Reshaping a minibinder against cysteine desulfurase

The surface this binder covered, on a cysteine desulfurase from Lacticaseibacillus, had three parts: a patch of strands bearing charged and polar side chains, a loop presenting a leucine next to an arginine, and the N-terminal tip of the chain. The binder was a helical protein of 93 residues. All structures and outcomes described here came from computation, and none was measured in an experiment.

Target sequence: MALTETVKVLGDSKTYKLSPNVKRYTLMDTGFMRTKNGGFQMERALDPNSPFTSANKLRITVSKDLDKFSMSVTTANGLRAVDIFKSDKTAANVEQYNYVLENLLERQVLAVVD

Starting binder: SFPMLMALRERTIDKVEVYDAKIAAPGTSPADARRYIKKIIDIQEPFIATLDNVLADPVFKGTLISQEQLEDIQDTHERFEDYYNKLKGIYNN

The predicted pose of the binder on its target:
Amino acid sequence: MALTETVKVLGDSKTYKLSPNVKRYTLMDTGFMRTKNGGFQMERALDPNSPFTSANKLRITVSKDLDKFSMSVTTANGLRAVDIFKSDKTAANVEQYNYVLENLLERQVLAVVD
Amino acid sequence: SFPMLMALRERTIDKVEVYDAKIAAPGTSPADARRYIKKIIDIQEPFIATLDNVLADPVFKGTLISQEQLEDIQDTHERFEDYYNKLKGIYNN
């Protein structure tokens, strides 16, 4: 998954960008960790009642210069993209996904593209 | 070719998922789970080696694929290495 200026997750209706106000401090505060390449990455299991190793997960990667990012939902092993919006079986994933994204919007990590 | 590499990726993921499902199945013993982890490690190794070779080939990178395709291959390599290293850690402990 390439780092880009805007991202639309598979099956989502919204397109996101990094907030122009994004700060390294806020990334660390919202659960991102430094990567070996100097960027930032977070992973979040999208089912709070499932073991992390079996839950679909959200991964967000931000470049070290805070100008590009990637965002995707995958199976727990990280290898396969999952469309969590496609069926009722993943409704709990969508709920958690929206909760995480709402927090990142509120904290000015991300913004919605108009 | 890039399409052939992507088809190999999909087949590899399919094989890994068979064993991921067996590990997650109710009633799977720790000994069987360890055996299935080894299967996943063994499935991933030749594909990771293929990605290593592709990424080491300056003709392939410079002339035969787009920048977007190269970034997709690099991302694929990172994701497979992450899972492979996690499983190696579990298997060796």

At the start, the binder's helix 1 lay along the target's loop. E10, D14 and E17 formed salt bridges with the target's R80, I13 rested against L79 and R80, and D20 hydrogen-bonded to N77. Helix 4 reached the target's M1 and A2, its strand residues R59 and S72, and the loop from N77 to L79. Each step made substitutions in the parent sequence, meaning the best design up to that point.

The first step was I13A+E78K, and according to the prediction this variant bound worse than the parent sequence. On helix 1, alanine only grazed the target's L79 and R80, where isoleucine had packed. Position 78 on helix 4 just brushed the target's Q41 with either side chain. Lost packing was a plausible cause, though the charge reversal could also have contributed.

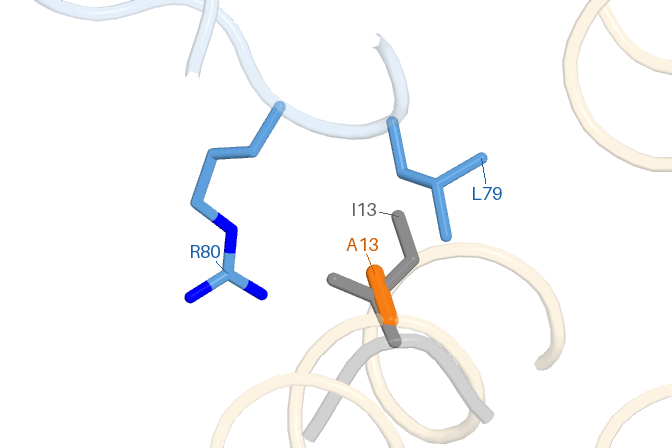
I13A beside the target's L79 and R80, with the old side chain in gray, the new one in orange and target residues in blue. Only one of the repeated predictions is pictured each time, with dashes for its possible hydrogen bonds; only those that persist from model to model count as bonds in the text.

When I13V+D75K was introduced, the modelled complex was weaker. Valine kept the packing on the target's L79 and R80. On helix 4, lysine still lay against the target's M1 but lacked the aspartate's hydrogen bond to its backbone. The binder's E78 picked up contact with M1, while E71 left the target's A2 and R79 lost its bond to S72. These shifts suggested trouble at position 75, without isolating it.

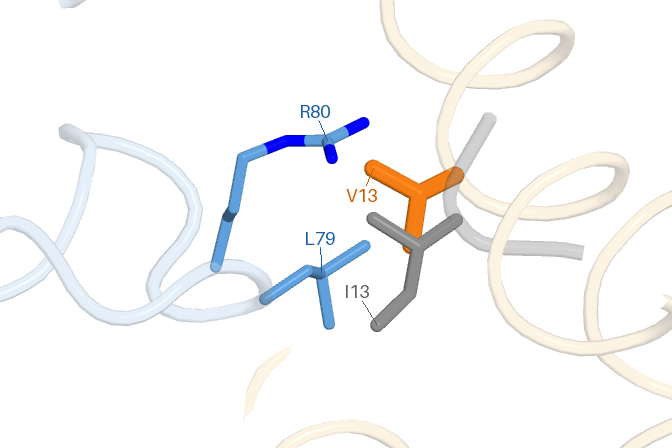
I13V with the target's L79 and R80.

For E17Q+R79W, we expected binding to be far weaker than the parent's. The pair removed a charge facing the target's R80 and put a bulky ring where arginine had hydrogen-bonded to the target's S72 and the backbone of G78. No reliable bound arrangement emerged, so the new contacts could not be assessed.

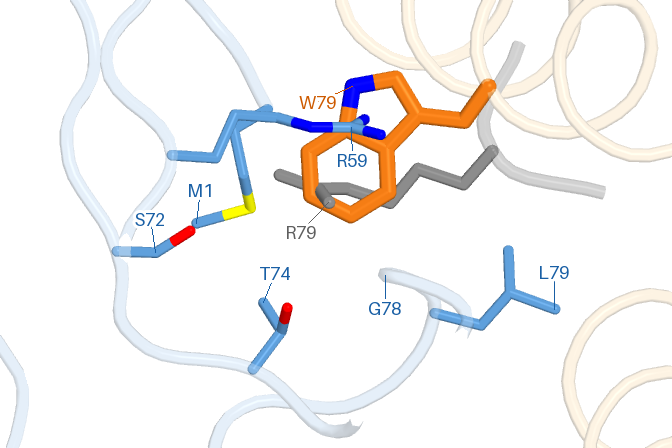
R79W among the target's M1, R59, S72, T74, G78 and L79.

D20H was predicted to bind about as well as the parent. Histidine gave up the hydrogen bond from helix 1 to the target's N77 and only skimmed T53, A76 and N77, while the binder's K86 came near the target's similarly charged K57. That hydrogen bond appeared dispensable.

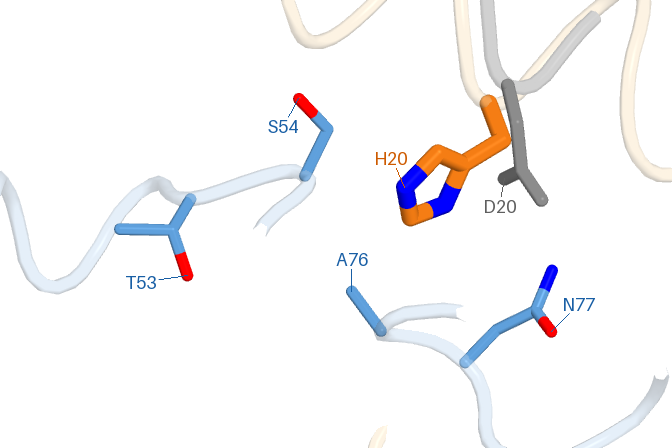
D20H near the target's T53, S54, A76 and N77.

With F80Y, the computed complex was essentially no different. Either ring packed from helix 4 onto the target's L79, and the binder's R79 now also leaned on the target's R59. The added hydroxyl seemed to be tolerated without offering anything.

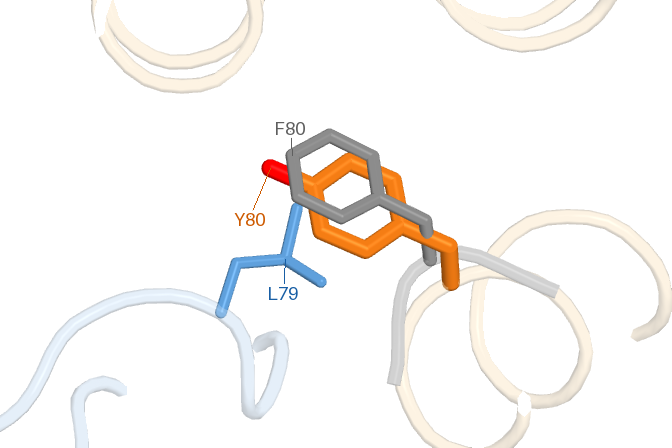
F80Y next to the target's L79.

For D82K, we expected stronger binding than the parent's. The aspartate on helix 4 had formed a salt bridge with the target's R59. Lysine paired with the target's E43 instead, despite lying near the positive K57 and R59, and the binder's E78 took over the bridge to R59. The gain probably came from engaging both the acidic and the basic side chain on these strands. D82K was carried forward.

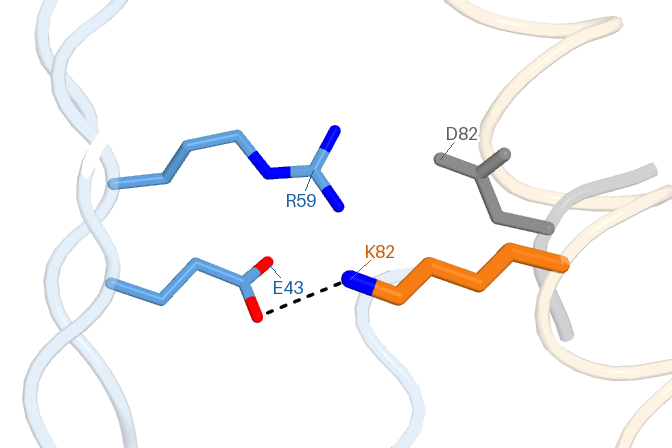
D82K with the target's E43 and R59.

According to the prediction, Q44N+E71R bound far worse than this new parent. E71 on helix 4 had packed on the target's A2 and hydrogen-bonded to the backbone of L3, whereas arginine scarcely reached A2. Position 44 on helix 2 lost a faint contact with the target's L79. The binder's Y83 gained packing on L79, but E17 stopped packing on the target's R80 and E78 lost its bridge to R59, suggesting a disturbance across the interface.

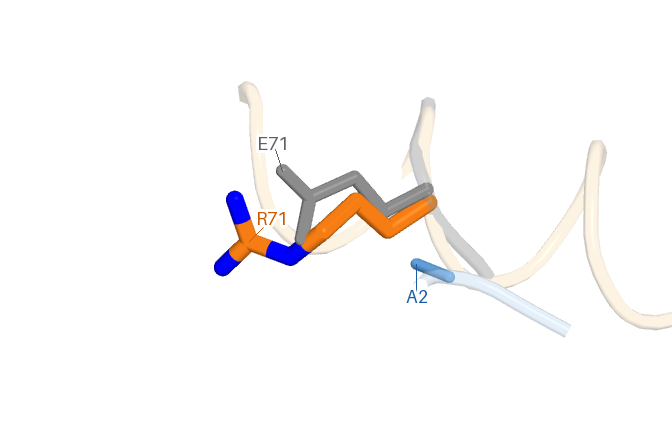
E71R by the target's A2, with the old binder overlaid on the new pose.

When I13T+D14N was introduced, the modelled complex was about as tight as before. Threonine, branched like isoleucine, still packed on the target's L79 and R80, and asparagine replaced the salt bridge to R80 with a hydrogen bond. With the binder's E10 and E17 still there, R80 apparently could spare this acidic partner.

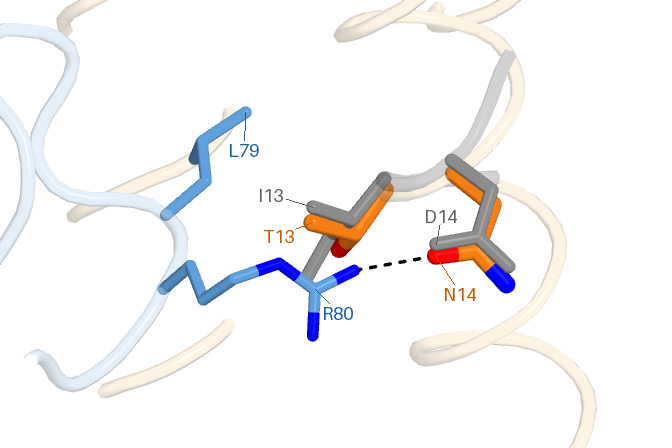
I13T and D14N facing the target's L79 and R80.

For R79Y, we expected binding to be much weaker than the parent's. Tyrosine still packed on the target's R59 and removed the clash of like charges, but lost the hydrogen bonds to S72 and the G78 backbone. The binder's E71 also left the target's A2, and E78 parted from R59. Arginine's long reach and hydrogen-bond donors seemed to be worth more than the repulsion cost.

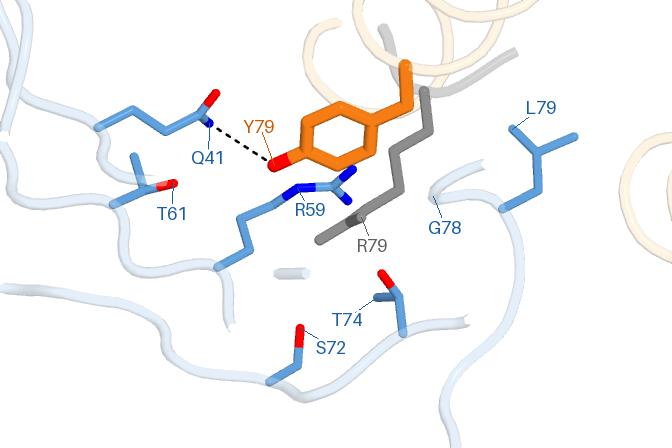
R79Y amid the target's Q41, R59, T61, S72, T74, G78 and L79.

K39E+K86F was predicted to bind better than the parent. Neither position 39 on helix 2 nor position 86 on helix 4 held a steady contact with the target, before or after, so the contacts did not explain the result. Making the binder less positive might have suited this arginine-bearing site, but that was only a guess, and neither substitution was tried alone. Both were carried forward.

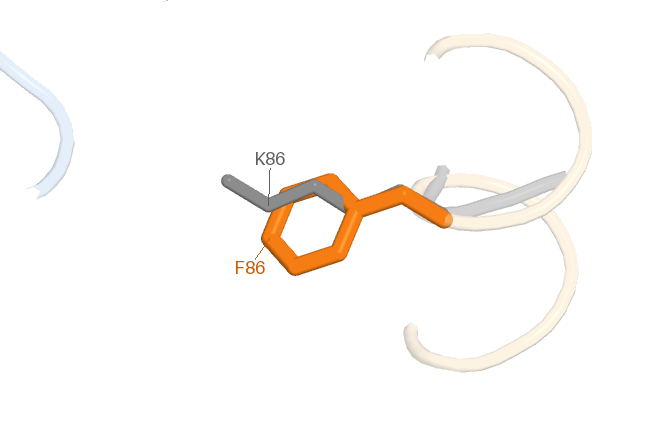
K86F, with no target residue close enough to draw.

With K61L, the computed complex was much the same as the updated parent's. This helix 3 position had no lasting contact with the target as lysine or leucine, so removing a positive charge was evidently not helpful everywhere.

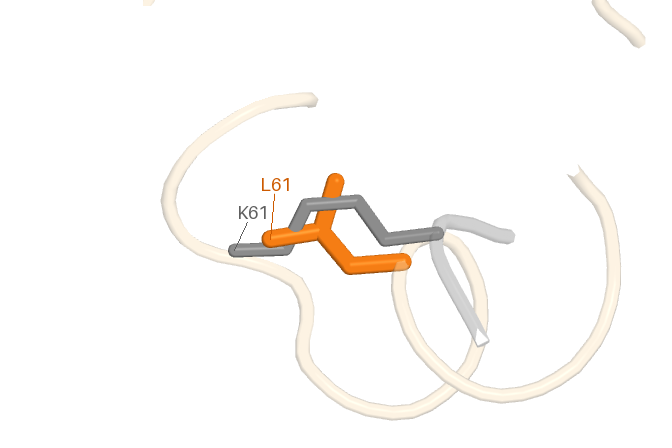
K61L, with no target residue near enough to show.

For E17S+D75F, we expected far weaker binding than the parent's. Serine was too short to keep the glutamate's packing and salt bridge with the target's R80. Phenylalanine lay on the target's A2, giving up the aspartate's packing and backbone hydrogen bond at M1. The binder's D72 also lost a bond to M1, and E78 its bridge to the target's R59. Either substitution could have been responsible.

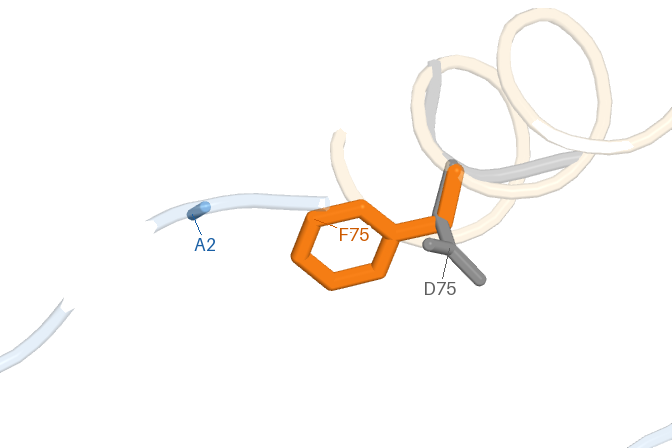
D75F at the target's A2, with the old binder superimposed on the new pose.

According to the prediction, I65A bound about the same as the parent. This binder loop position made no steady target contact with either side chain. The binder's D72 moved its hydrogen bond from the backbone of the target's M1 to that of A2, apparently an even trade.

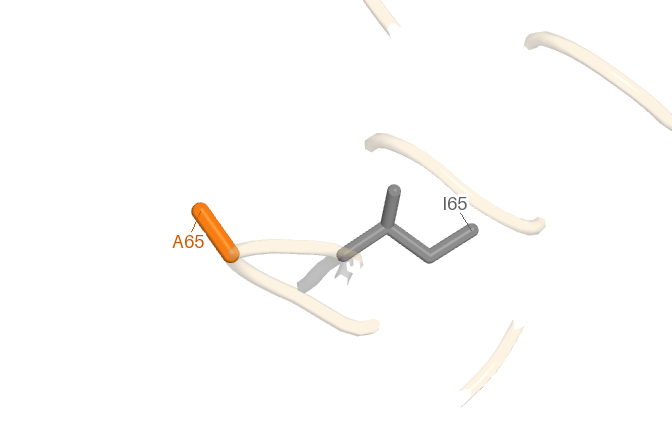
I65A, with no target residue within drawing range.

When E68Q+R79Y was introduced, the modelled complex was much weaker. Tyrosine again packed on the target's R59 without the bonds to S72 and G78. Glutamine on helix 4 only brushed the target's A2, where glutamate had packed, and the binder's E71 and D72 lost their hold on the target's N-terminal residues. R79Y had fared similarly alone, so it may have been enough to cause the drop.

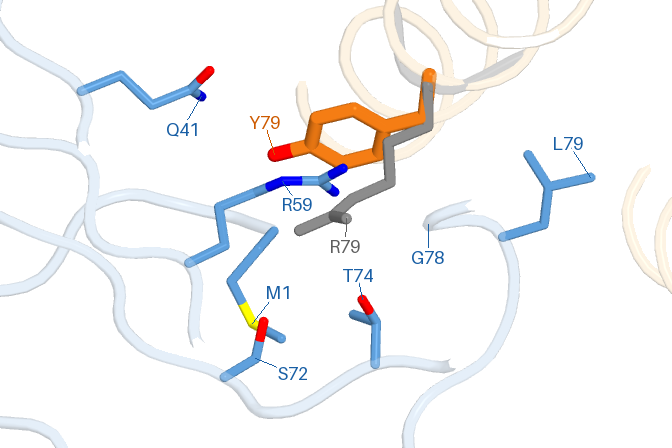
R79Y with the target's M1, Q41, R59, S72, T74, G78 and L79.

For E78K+K82R, we expected binding to fall far below the parent's. Arginine at 82 kept the bridge to the target's E43, adding a hydrogen bond to Q41 and packing on the like-charged R59. Lysine at 78 lost the bridge to R59 and merely grazed the target's M1. The binder's V16 and Y83 gained packing on the target's L79, but E17 no longer packed on R80, and E71 released A2 and L3. Surrounding R59 with positive side chains was a likely problem.

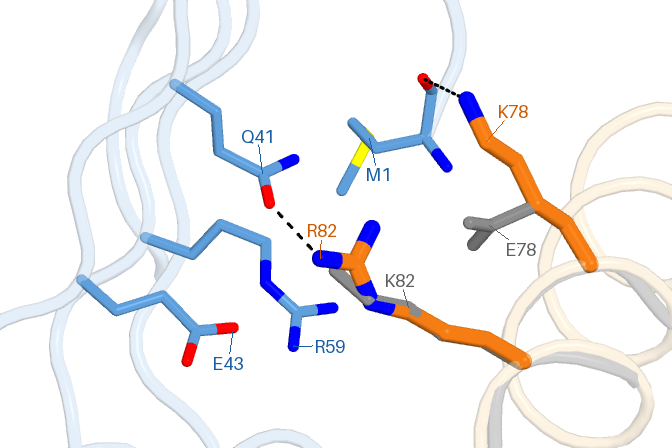
K82R and E78K near the target's M1, Q41, E43 and R59, with the old binder laid over the new pose.

E10D+I13P was predicted to bind far worse than the parent. The shorter aspartate lost the salt bridge to the target's R80, and proline packed on L79 but no longer on R80. The binder's E17 also stopped packing on R80, while V16 settled against the target's L79. Proline lacks the backbone hydrogen that a helix needs and may have distorted helix 1, though the two effects could not be separated.

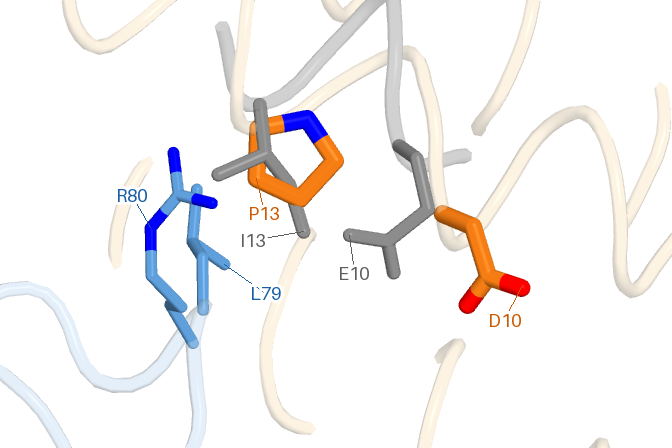
I13P and E10D beside the target's L79 and R80.

With E78S, the computed complex was much weaker. Serine made no steady target contact, and the bridge to the target's R59 disappeared with no other contact changing. This lone substitution suggested that, with R79 and K82 nearby on the binder, R59 needed an acidic partner at position 78.

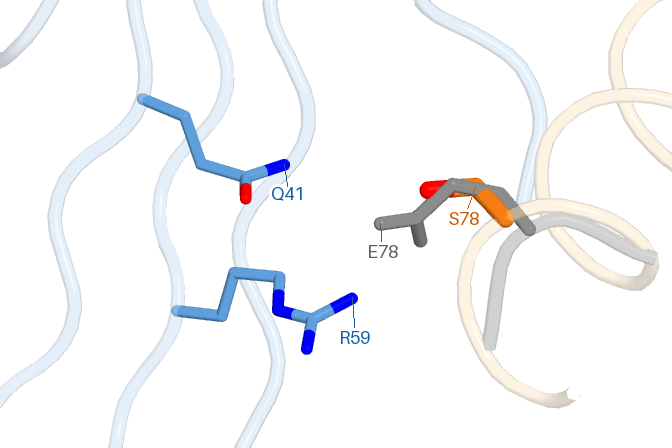
E78S near the target's Q41 and R59.

For D52E, we expected binding on par with the parent's. The substitution kept the charge at a helix 2 position where neither side chain had a steady target contact.

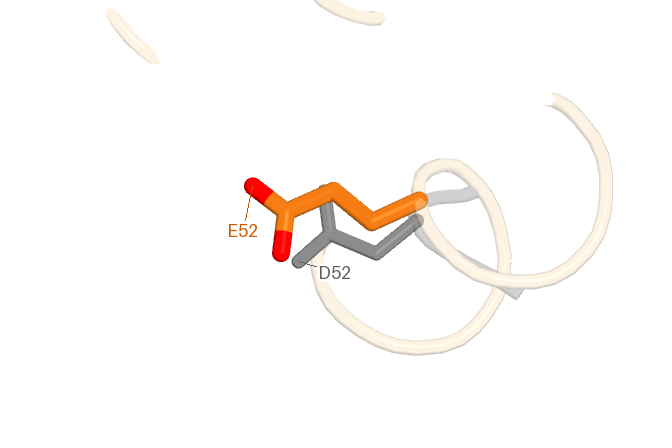
D52E, with no target residue close enough to appear.

The best design overall carried K39E+D82K+K86F. It was predicted to bind far better than the starting binder, with a confidently modelled interface.

Final binder: SFPMLMALRERTIDKVEVYDAKIAAPGTSPADARRYIKEIIDIQEPFIATLDNVLADPVFKGTLISQEQLEDIQDTHERFEKYYNFLKGIYNN

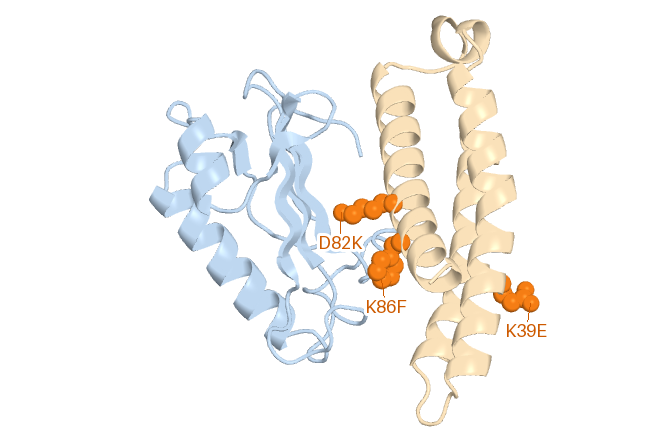
The final complex, with the target in pale blue, the binder in pale orange and side chains that differ from the start as orange spheres.

On helix 4, the predictions favored a specific charge pattern: glutamate at 78 for the target's R59, arginine at 79 for S72 and the G78 backbone, and lysine at 82 for E43. Serine at 78 and tyrosine at 79 were each very costly alone. Either phenylalanine or tyrosine at binder position 80 suited the target's L79. The target's N-terminal tip seemed to prefer the binder's acidic E68, E71, D72 and D75, although the evidence against basic or bulky replacements at 71 and 75 came only from paired substitutions.

On helix 1, the predictions favored keeping glutamates at 10 and 17 for the target's R80, with a branched side chain at 13 against L79 and R80, again judging from pairs. Positions 14 and 20 were more forgiving. Away from the contacts, they favored E39 and F86 together, for reasons that remained unclear. The main things to avoid appeared to be proline in helix 1, aromatic rings at 79, and leaving the target's R59 without an acidic partner.